# Substitutions in a nanobody against barrier-to-autointegration factor

The target is barrier-to-autointegration factor: MTTSQKHQDFVAEPIGDKSLGTLVGIGDVLGRKLEDKGFDKAYVVLGQFLVLKDLFREWLKDTCGANAKQSRDCYGCLKEWCDAFL

The starting nanobody, numbered sequentially along its chain, is: ELQLVESGGGLVQAGGSLTVSCAASGRTDGILASGWSRQAPGKERELVAGITSNGYPNYADTVKGRFTISRDNAKNTLYLQMNSLKPEDTAMYYCAATLRVDGYYVRLYWGQGTQVTVSG

Computed backbone of the complex, before any changes:
Amino acid sequence: MTTSQKHQDFVAEPIGDKSLGTLVGIGDVLGRKLEDKGFDKAYVVLGQFLVLKDLFREWLKDTCGANAKQSRDCYGCLKEWCDAFL
Amino acid sequence: ELQLVESGGGLVQAGGSLTVSCAASGRTDGILASGWSRQAPGKERELVAGITSNGYPNYADTVKGRFTISRDNAKNTLYLQMNSLKPEDTAMYYCAATLRVDGYYVRLYWGQGTQVTVSG
């Protein structure tokens, strides 16, 4: 269970056109690296999450350099979002 | 709606090669990512490979270096080229894709599968 405000804000509403910066664990540095590879919105990353499942955290680490906490947090907010909205 | 239909499965000897295809029809313009998963009898479905709409591929460790995912956007067809096949690769292979179905949702679609059997 997370208590971060960013996490609570992300999971509270539909995905819409949310920016990468709304994903927990994704700041300006990781976001720019994702954008360089064509992942420019949260819903694009969600699309990857749904296909990759358990490979998502490794993919995130390999693609933008996310550390263990960042990848866990991003996975967690996407999974909780999916449990609530899917 | 998005429909996914796999083809190209069959029986192949160990060490051999095979290409499976996934034809997408319907609302293909909104596809965000697509990929291949497989399920052997008595096992859980596992991801094999994925590819983004901009062509960035991802592979499970068990298939890296042997399998290649690709997409032909003109034909709306996803491919999985499988080389150096092993009996452990025997499974039903399923195509999957994610689609933005309106401004609020992303949905995952699956095909019905094509059987790949590796003997030897």

All structures here are computed, so every effect on binding is a prediction, not a measurement.

1. The first mutant combines Ala33Trp and Tyr59Ile. In the binder, Ala33 of CDR1 rests against target Gln48 and Val51, while Tyr59 of CDR2 only grazes target Leu55. The predicted outcome is a large loss of binding, and the starting design remains the current lead. No reliable pose emerges. Tryptophan may be too large for the alanine's space, although the two substitutions cannot be judged separately.

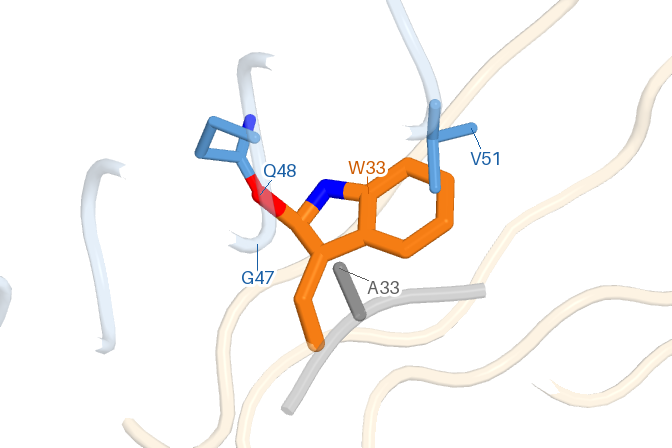
Ala33Trp beside target Gly47, Gln48 and Val51, with the old side chain gray, the new one orange and target residues blue. These views use one predicted model apiece and draw its polar contacts as dashes; only those that persist from model to model count as bonds in the text.

2. Leu108Tyr changes a CDR3 residue that lies just within reach of target Leu50 and Lys53. Under this substitution, the modeled interface becomes neither stronger nor weaker, so leucine stays. The tyrosine settles against Leu50, but this contact is probably too peripheral to matter.

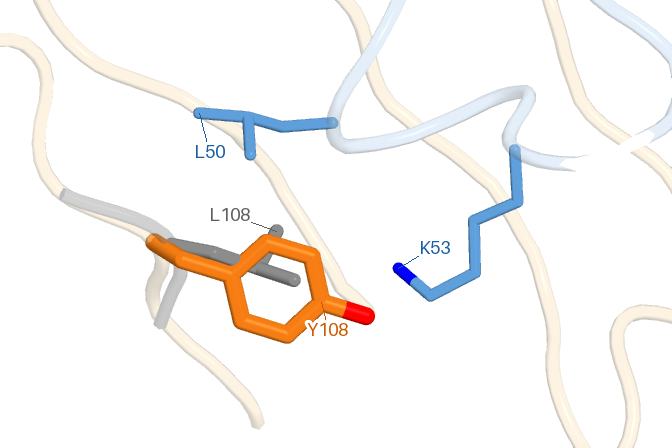
Leu108Tyr beside target Leu50 and Lys53.

3. Val106Trp enlarges a CDR3 side chain that sits against target Leu46 and Leu50. Taken on its own, it appears to disfavor predicted binding strongly, and it is set aside. The mutant cannot be placed on the target with confidence. A compact valine likely fits this hydrophobic helix surface where a bulky indole ring cannot.

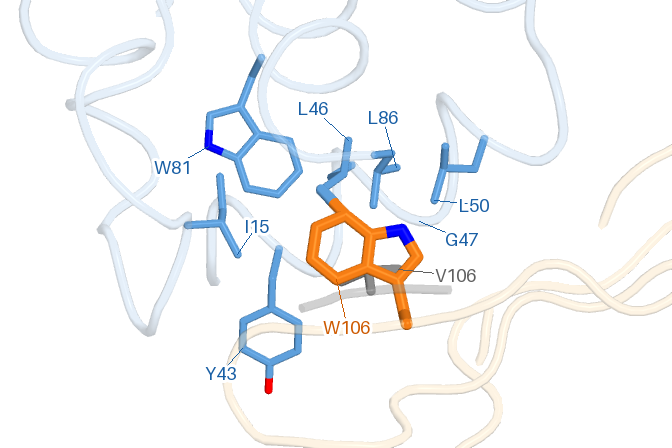
Val106Trp among target residues including Tyr43, Leu46, Leu50 and Trp81.

4. Asn58Phe replaces a polar CDR2 residue that touches target Leu52 and Trp59. It is expected to leave the strength of the complex about unchanged and is not kept. The ring meets target Leu55, Glu58 and Trp59 but gives up Leu52, so gains and losses may cancel.

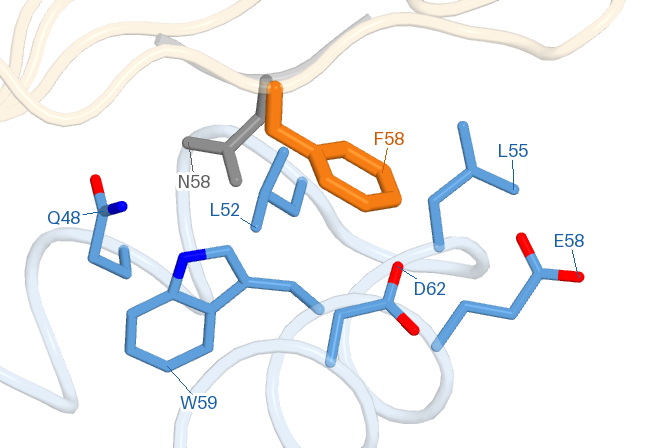
Asn58Phe near target Leu52, Leu55, Glu58 and Trp59.

5. Thr52Tyr alters a CDR2 residue nestled against target Phe39 and Gln48. The computed outcome is a loss of binding, and threonine is retained. There is no dependable pose to inspect, but the site plausibly lacks room for an aromatic ring.

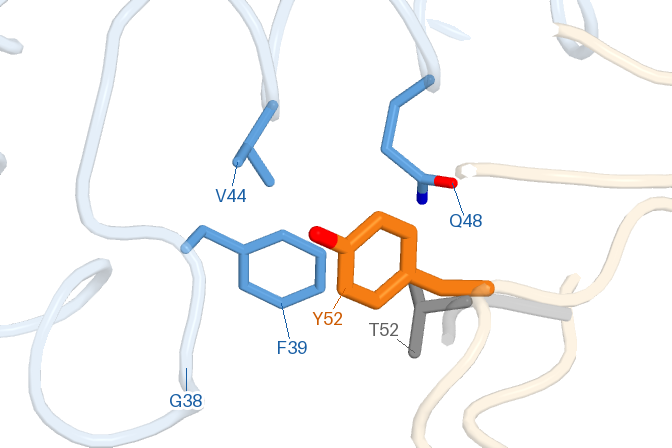
Thr52Tyr beside target Gly38, Phe39, Val44 and Gln48.

6. Ala33Arg acts alone on the CDR1 alanine that contacts target Gln48 and Val51. Under it, the interface is predicted to become much weaker, and the current lead stands. The model finds no convincing bound arrangement. A long, charged side chain probably cannot fit where a methyl group lies close against the target helix.

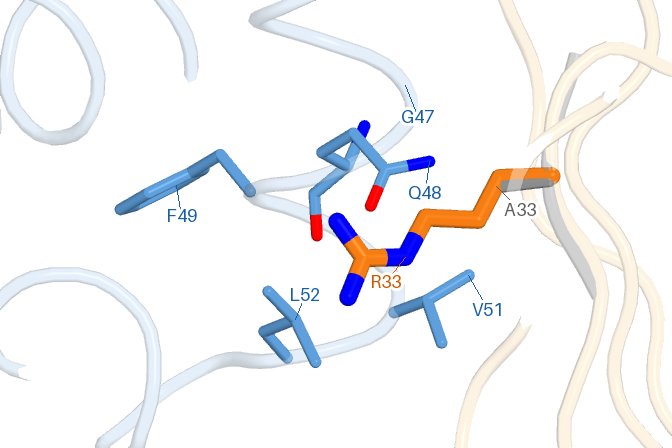
Ala33Arg laid onto the earlier design's pose, near target Gly47, Gln48, Val51 and Leu52.

7. Tyr104Asp replaces a CDR3 ring that leans on target Pro14. By itself, it appears to favor binding in the model, and this mutant becomes the current lead. Aspartate keeps the Pro14 contact, and its backbone forms a hydrogen bond with the backbone of target Ile15. The smaller side chain may let the two loops draw closer.

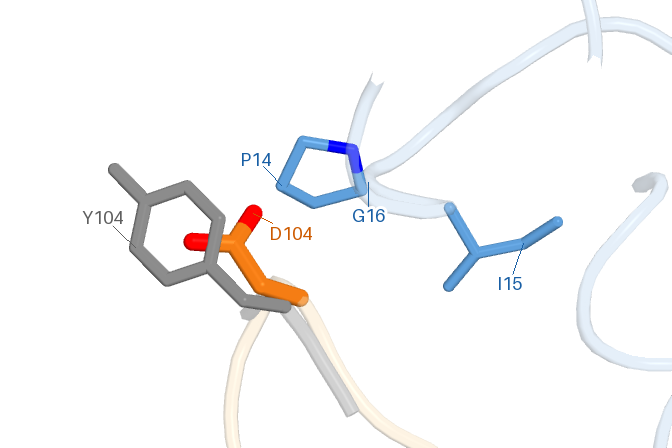
Tyr104Asp beside target Pro14, Ile15 and Gly16.

8. Leu32Phe and Tyr59Arg are made together. Binder Leu32, in CDR1, lies against target Tyr43 and Gly47 and hydrogen-bonds through its backbone to target Gln48; binder Tyr59 only brushes target Leu55. The pair is expected to weaken the complex greatly and is dropped. No trustworthy pose results. Phenylalanine may crowd the helix, but the arginine could also be responsible.

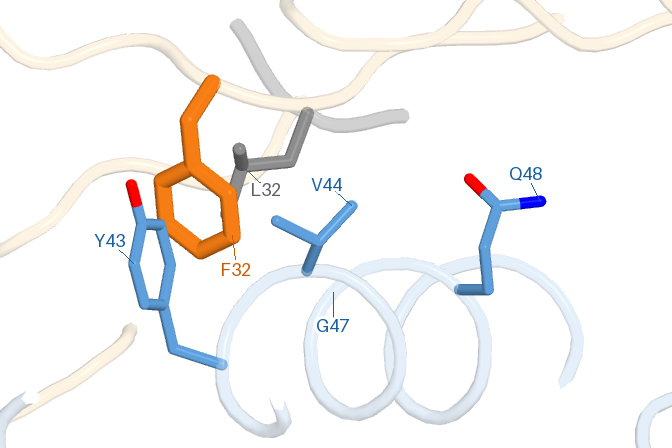
Leu32Phe beside target Tyr43, Val44, Gly47 and Gln48.

9. Tyr105His changes a CDR3 residue in faint contact with target Ile15, Trp81 and Phe85. The predicted outcome is no real change in binding, so the current lead holds. Histidine makes no lasting contact. Elsewhere, binder Asp104 gains contact with target Gly16, binder Asn58 leaves target Trp59, and binder Lys64 loses its salt bridge to target Glu58. The tyrosine seems to contribute little.

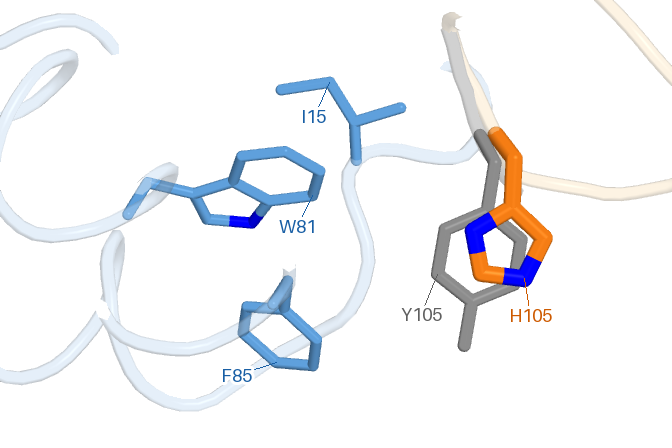
Tyr105His beside target Ile15, Trp81 and Phe85.

10. Ala33Leu is paired with Arg100Leu. Binder Ala33 touches target Gln48 and Val51. Binder Arg100, in CDR3, forms a salt bridge with target Asp17, hydrogen-bonds to the target's Gly16 backbone and Tyr43, and also rests on that tyrosine. Under these substitutions, the computed interface becomes much weaker, and neither is kept. The pose is too uncertain to read. Leucine cannot supply arginine's polar bonds and may be too large at position 33, but the share of each is unknown.

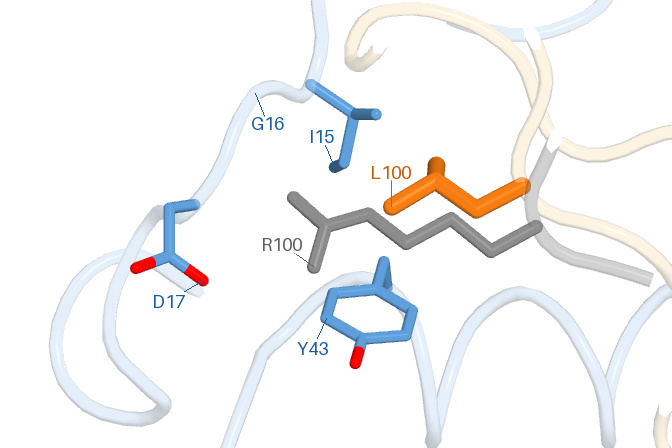
Arg100Leu beside target Ile15, Gly16, Asp17 and Tyr43.

11. Thr52Ser removes a methyl group from a CDR2 residue that now touches target Phe39, Gln48 and Trp59. Taken alone, it appears neutral for predicted binding and is not adopted. Serine keeps only the Phe39 contact, and binder Tyr56 loses its hydrogen bond to target Asp62. A small side chain seems sufficient here.

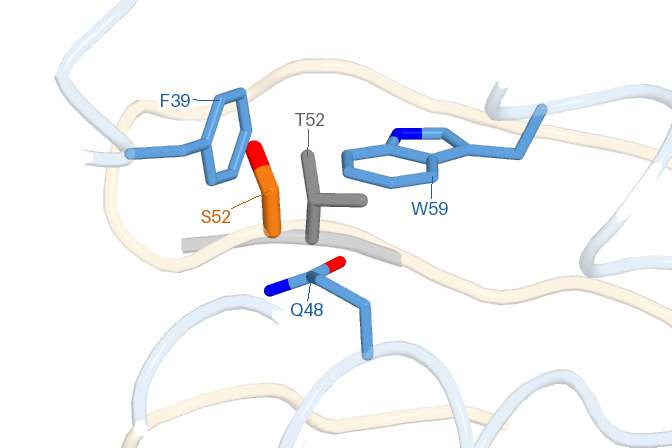
Thr52Ser beside target Phe39, Gln48 and Trp59.

12. Ser34Arg lengthens a CDR1 residue that scarcely reaches target Val51. It is expected to leave the complex about as strong as before, and serine stays. Arginine makes the same glancing contact, which suggests that this side chain points away from the interface.

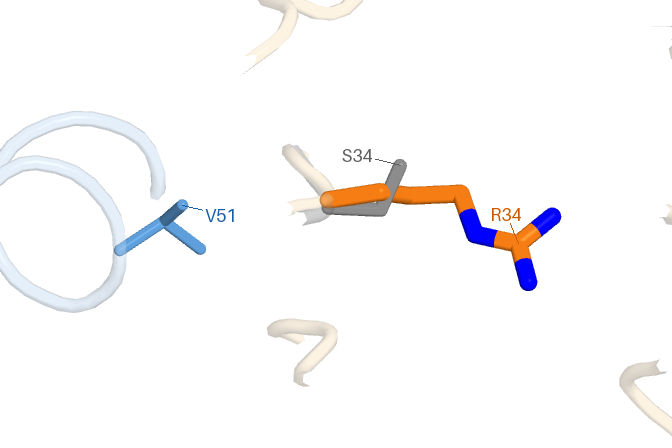
Ser34Arg beside target Val51.

13. Thr52Leu puts a larger, nonpolar residue where the CDR2 threonine meets target Phe39, Gln48 and Trp59. The modeled outcome is a loss of binding, and the current lead is unchanged. Leucine keeps these partners, but other contacts shift. Hydrogen bonds from the binder's Leu32 backbone to target Gln48 and from binder Tyr56 to target Asp62 disappear, and binder Asn54 leaves target Phe39. Binder Leu47 gains target Val51, while binder Asp61 approaches the like-charged target Glu58. The extra bulk probably nudges the nanobody out of position.

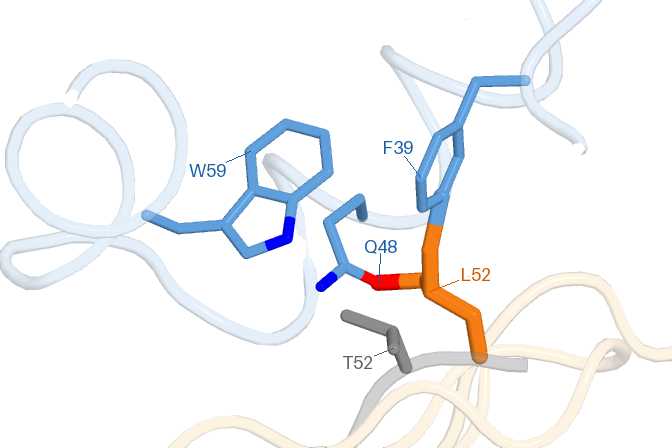
Thr52Leu beside target Phe39, Gln48 and Trp59.

14. Tyr105Trp and Val106Ala change neighbors in CDR3. The tyrosine skims target Ile15, Trp81 and Phe85, and the valine presses on target Tyr43, Leu46 and Leu50. Under the pair, the interface is predicted to become weaker, so both are discarded. Tryptophan engages target Pro14, Trp81 and Phe85, but alanine reaches only Leu46. In CDR2, Tyr56 trades target Trp59 and Asp62 for Lys37 and Phe39, and binder Asn54 loses Phe39. Losing the valine's packing may outweigh what the larger ring adds, though neither substitution is tested alone.

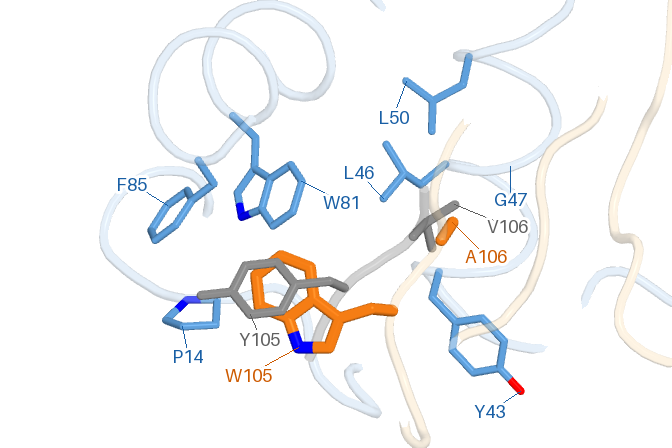
Tyr105Trp and Val106Ala near target Pro14, Tyr43, Leu46, Leu50, Trp81 and Phe85.

15. Asn58Met replaces the CDR2 asparagine lying against target Leu52 and Trp59. Taken on its own, it appears to favor predicted binding strongly, and it joins Asp104 in the current lead. Methionine holds both contacts and adds target Leu55 and Glu58. Its flexible, nonpolar chain likely follows this largely hydrophobic surface better than the rigid phenylalanine, which gives up Leu52.

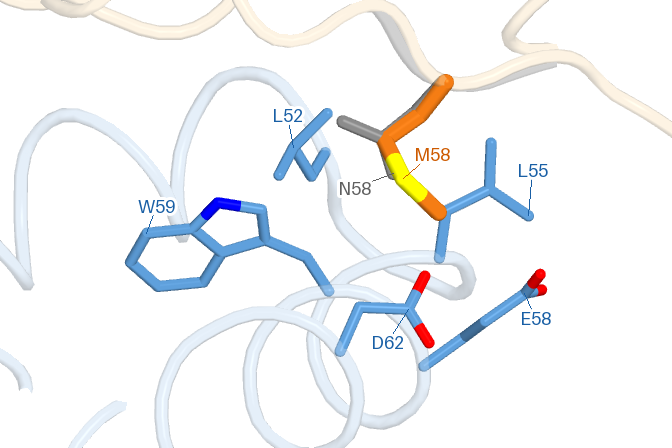
Asn58Met near target Leu52, Leu55, Glu58 and Trp59.

16. Ala33Leu is now made alone, at the CDR1 contact with target Gln48 and Val51. It is expected to weaken the complex greatly, so alanine remains. Leucine finds no stable partner, and neighboring binder Leu32 loses its hold on target Tyr43, Gly47 and Gln48. Together with the tryptophan and arginine mutants, this points to size as the constraint at position 33.

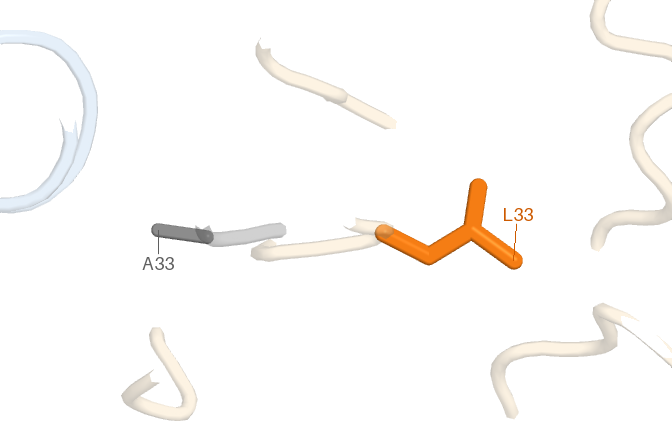
Ala33Leu, with the earlier binder laid onto the mutant's pose.

17. Gly103Arg and Tyr105Thr are combined in CDR3. The glycine hardly meets target Gly16, while the tyrosine now rests on target Pro14, Trp81 and Phe85. The predicted outcome is a gain in binding, and both enter the current lead. Arginine lies against Gly16 and forms a salt bridge with target Asp17. Threonine only grazes target Ile15, and binder Val106 loses target Tyr43. The new charge pair may outweigh the lost packing, but neither substitution can be credited alone.

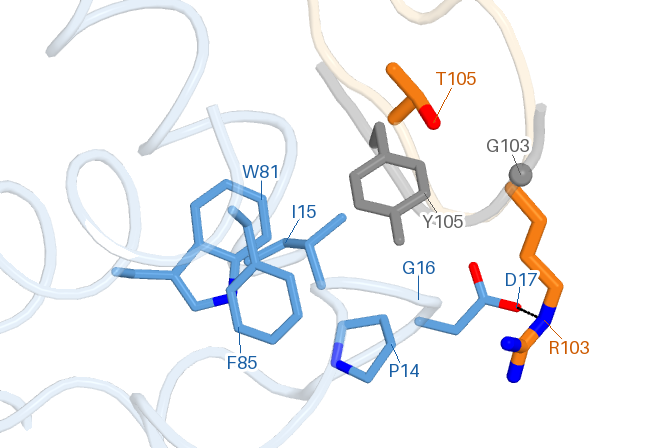
Gly103Arg and Tyr105Thr near target Pro14, Ile15, Gly16, Asp17, Trp81 and Phe85.

The best design of the series carries Asn58Met, Gly103Arg, Tyr104Asp and Tyr105Thr, and it is predicted to bind far better than the starting nanobody.

Its sequence is: ELQLVESGGGLVQAGGSLTVSCAASGRTDGILASGWSRQAPGKERELVAGITSNGYPMYADTVKGRFTISRDNAKNTLYLQMNSLKPEDTAMYYCAATLRVDRDTVRLYWGQGTQVTVSG

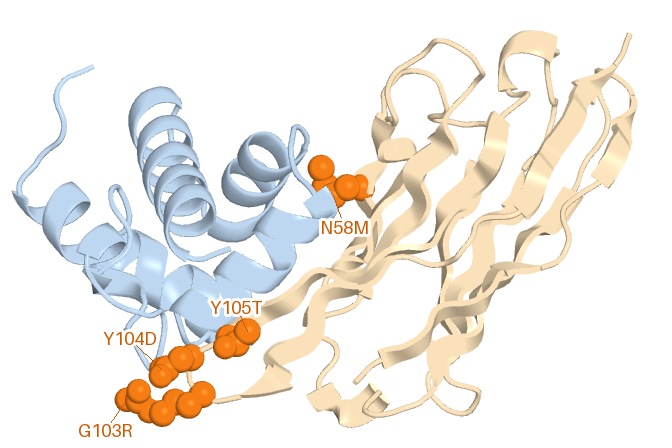
The final complex, with the target pale blue, the binder pale orange and the side chains that differ from the start as orange spheres.

The predictions favor a binder that fits closely against the target's helices. Binder Leu32, Ala33, Thr98 and Val106 cover the stretch from target Tyr43 to Val51. Framework Leu47 and a flexible, nonpolar methionine at binder position 58 cover target Leu52 and Leu55, with the methionine extending to Glu58 and Trp59. Binder position 52 suits a small residue, threonine or serine, against target Phe39.

At the target loop from Pro14 to Asp17, the favored chemistry is polar: arginines at binder positions 100 and 103 pair with Asp17, and an aspartate at 104 hydrogen-bonds to the loop's backbone. The single substitutions tried at binder positions 34, 105 and 108 make little predicted difference. The clearest thing to avoid is added bulk at binder positions 33, 52 and 106. Replacing binder Leu32, Tyr59 or Arg100, or shrinking Val106, also looks risky, although that evidence comes only from paired substitutions.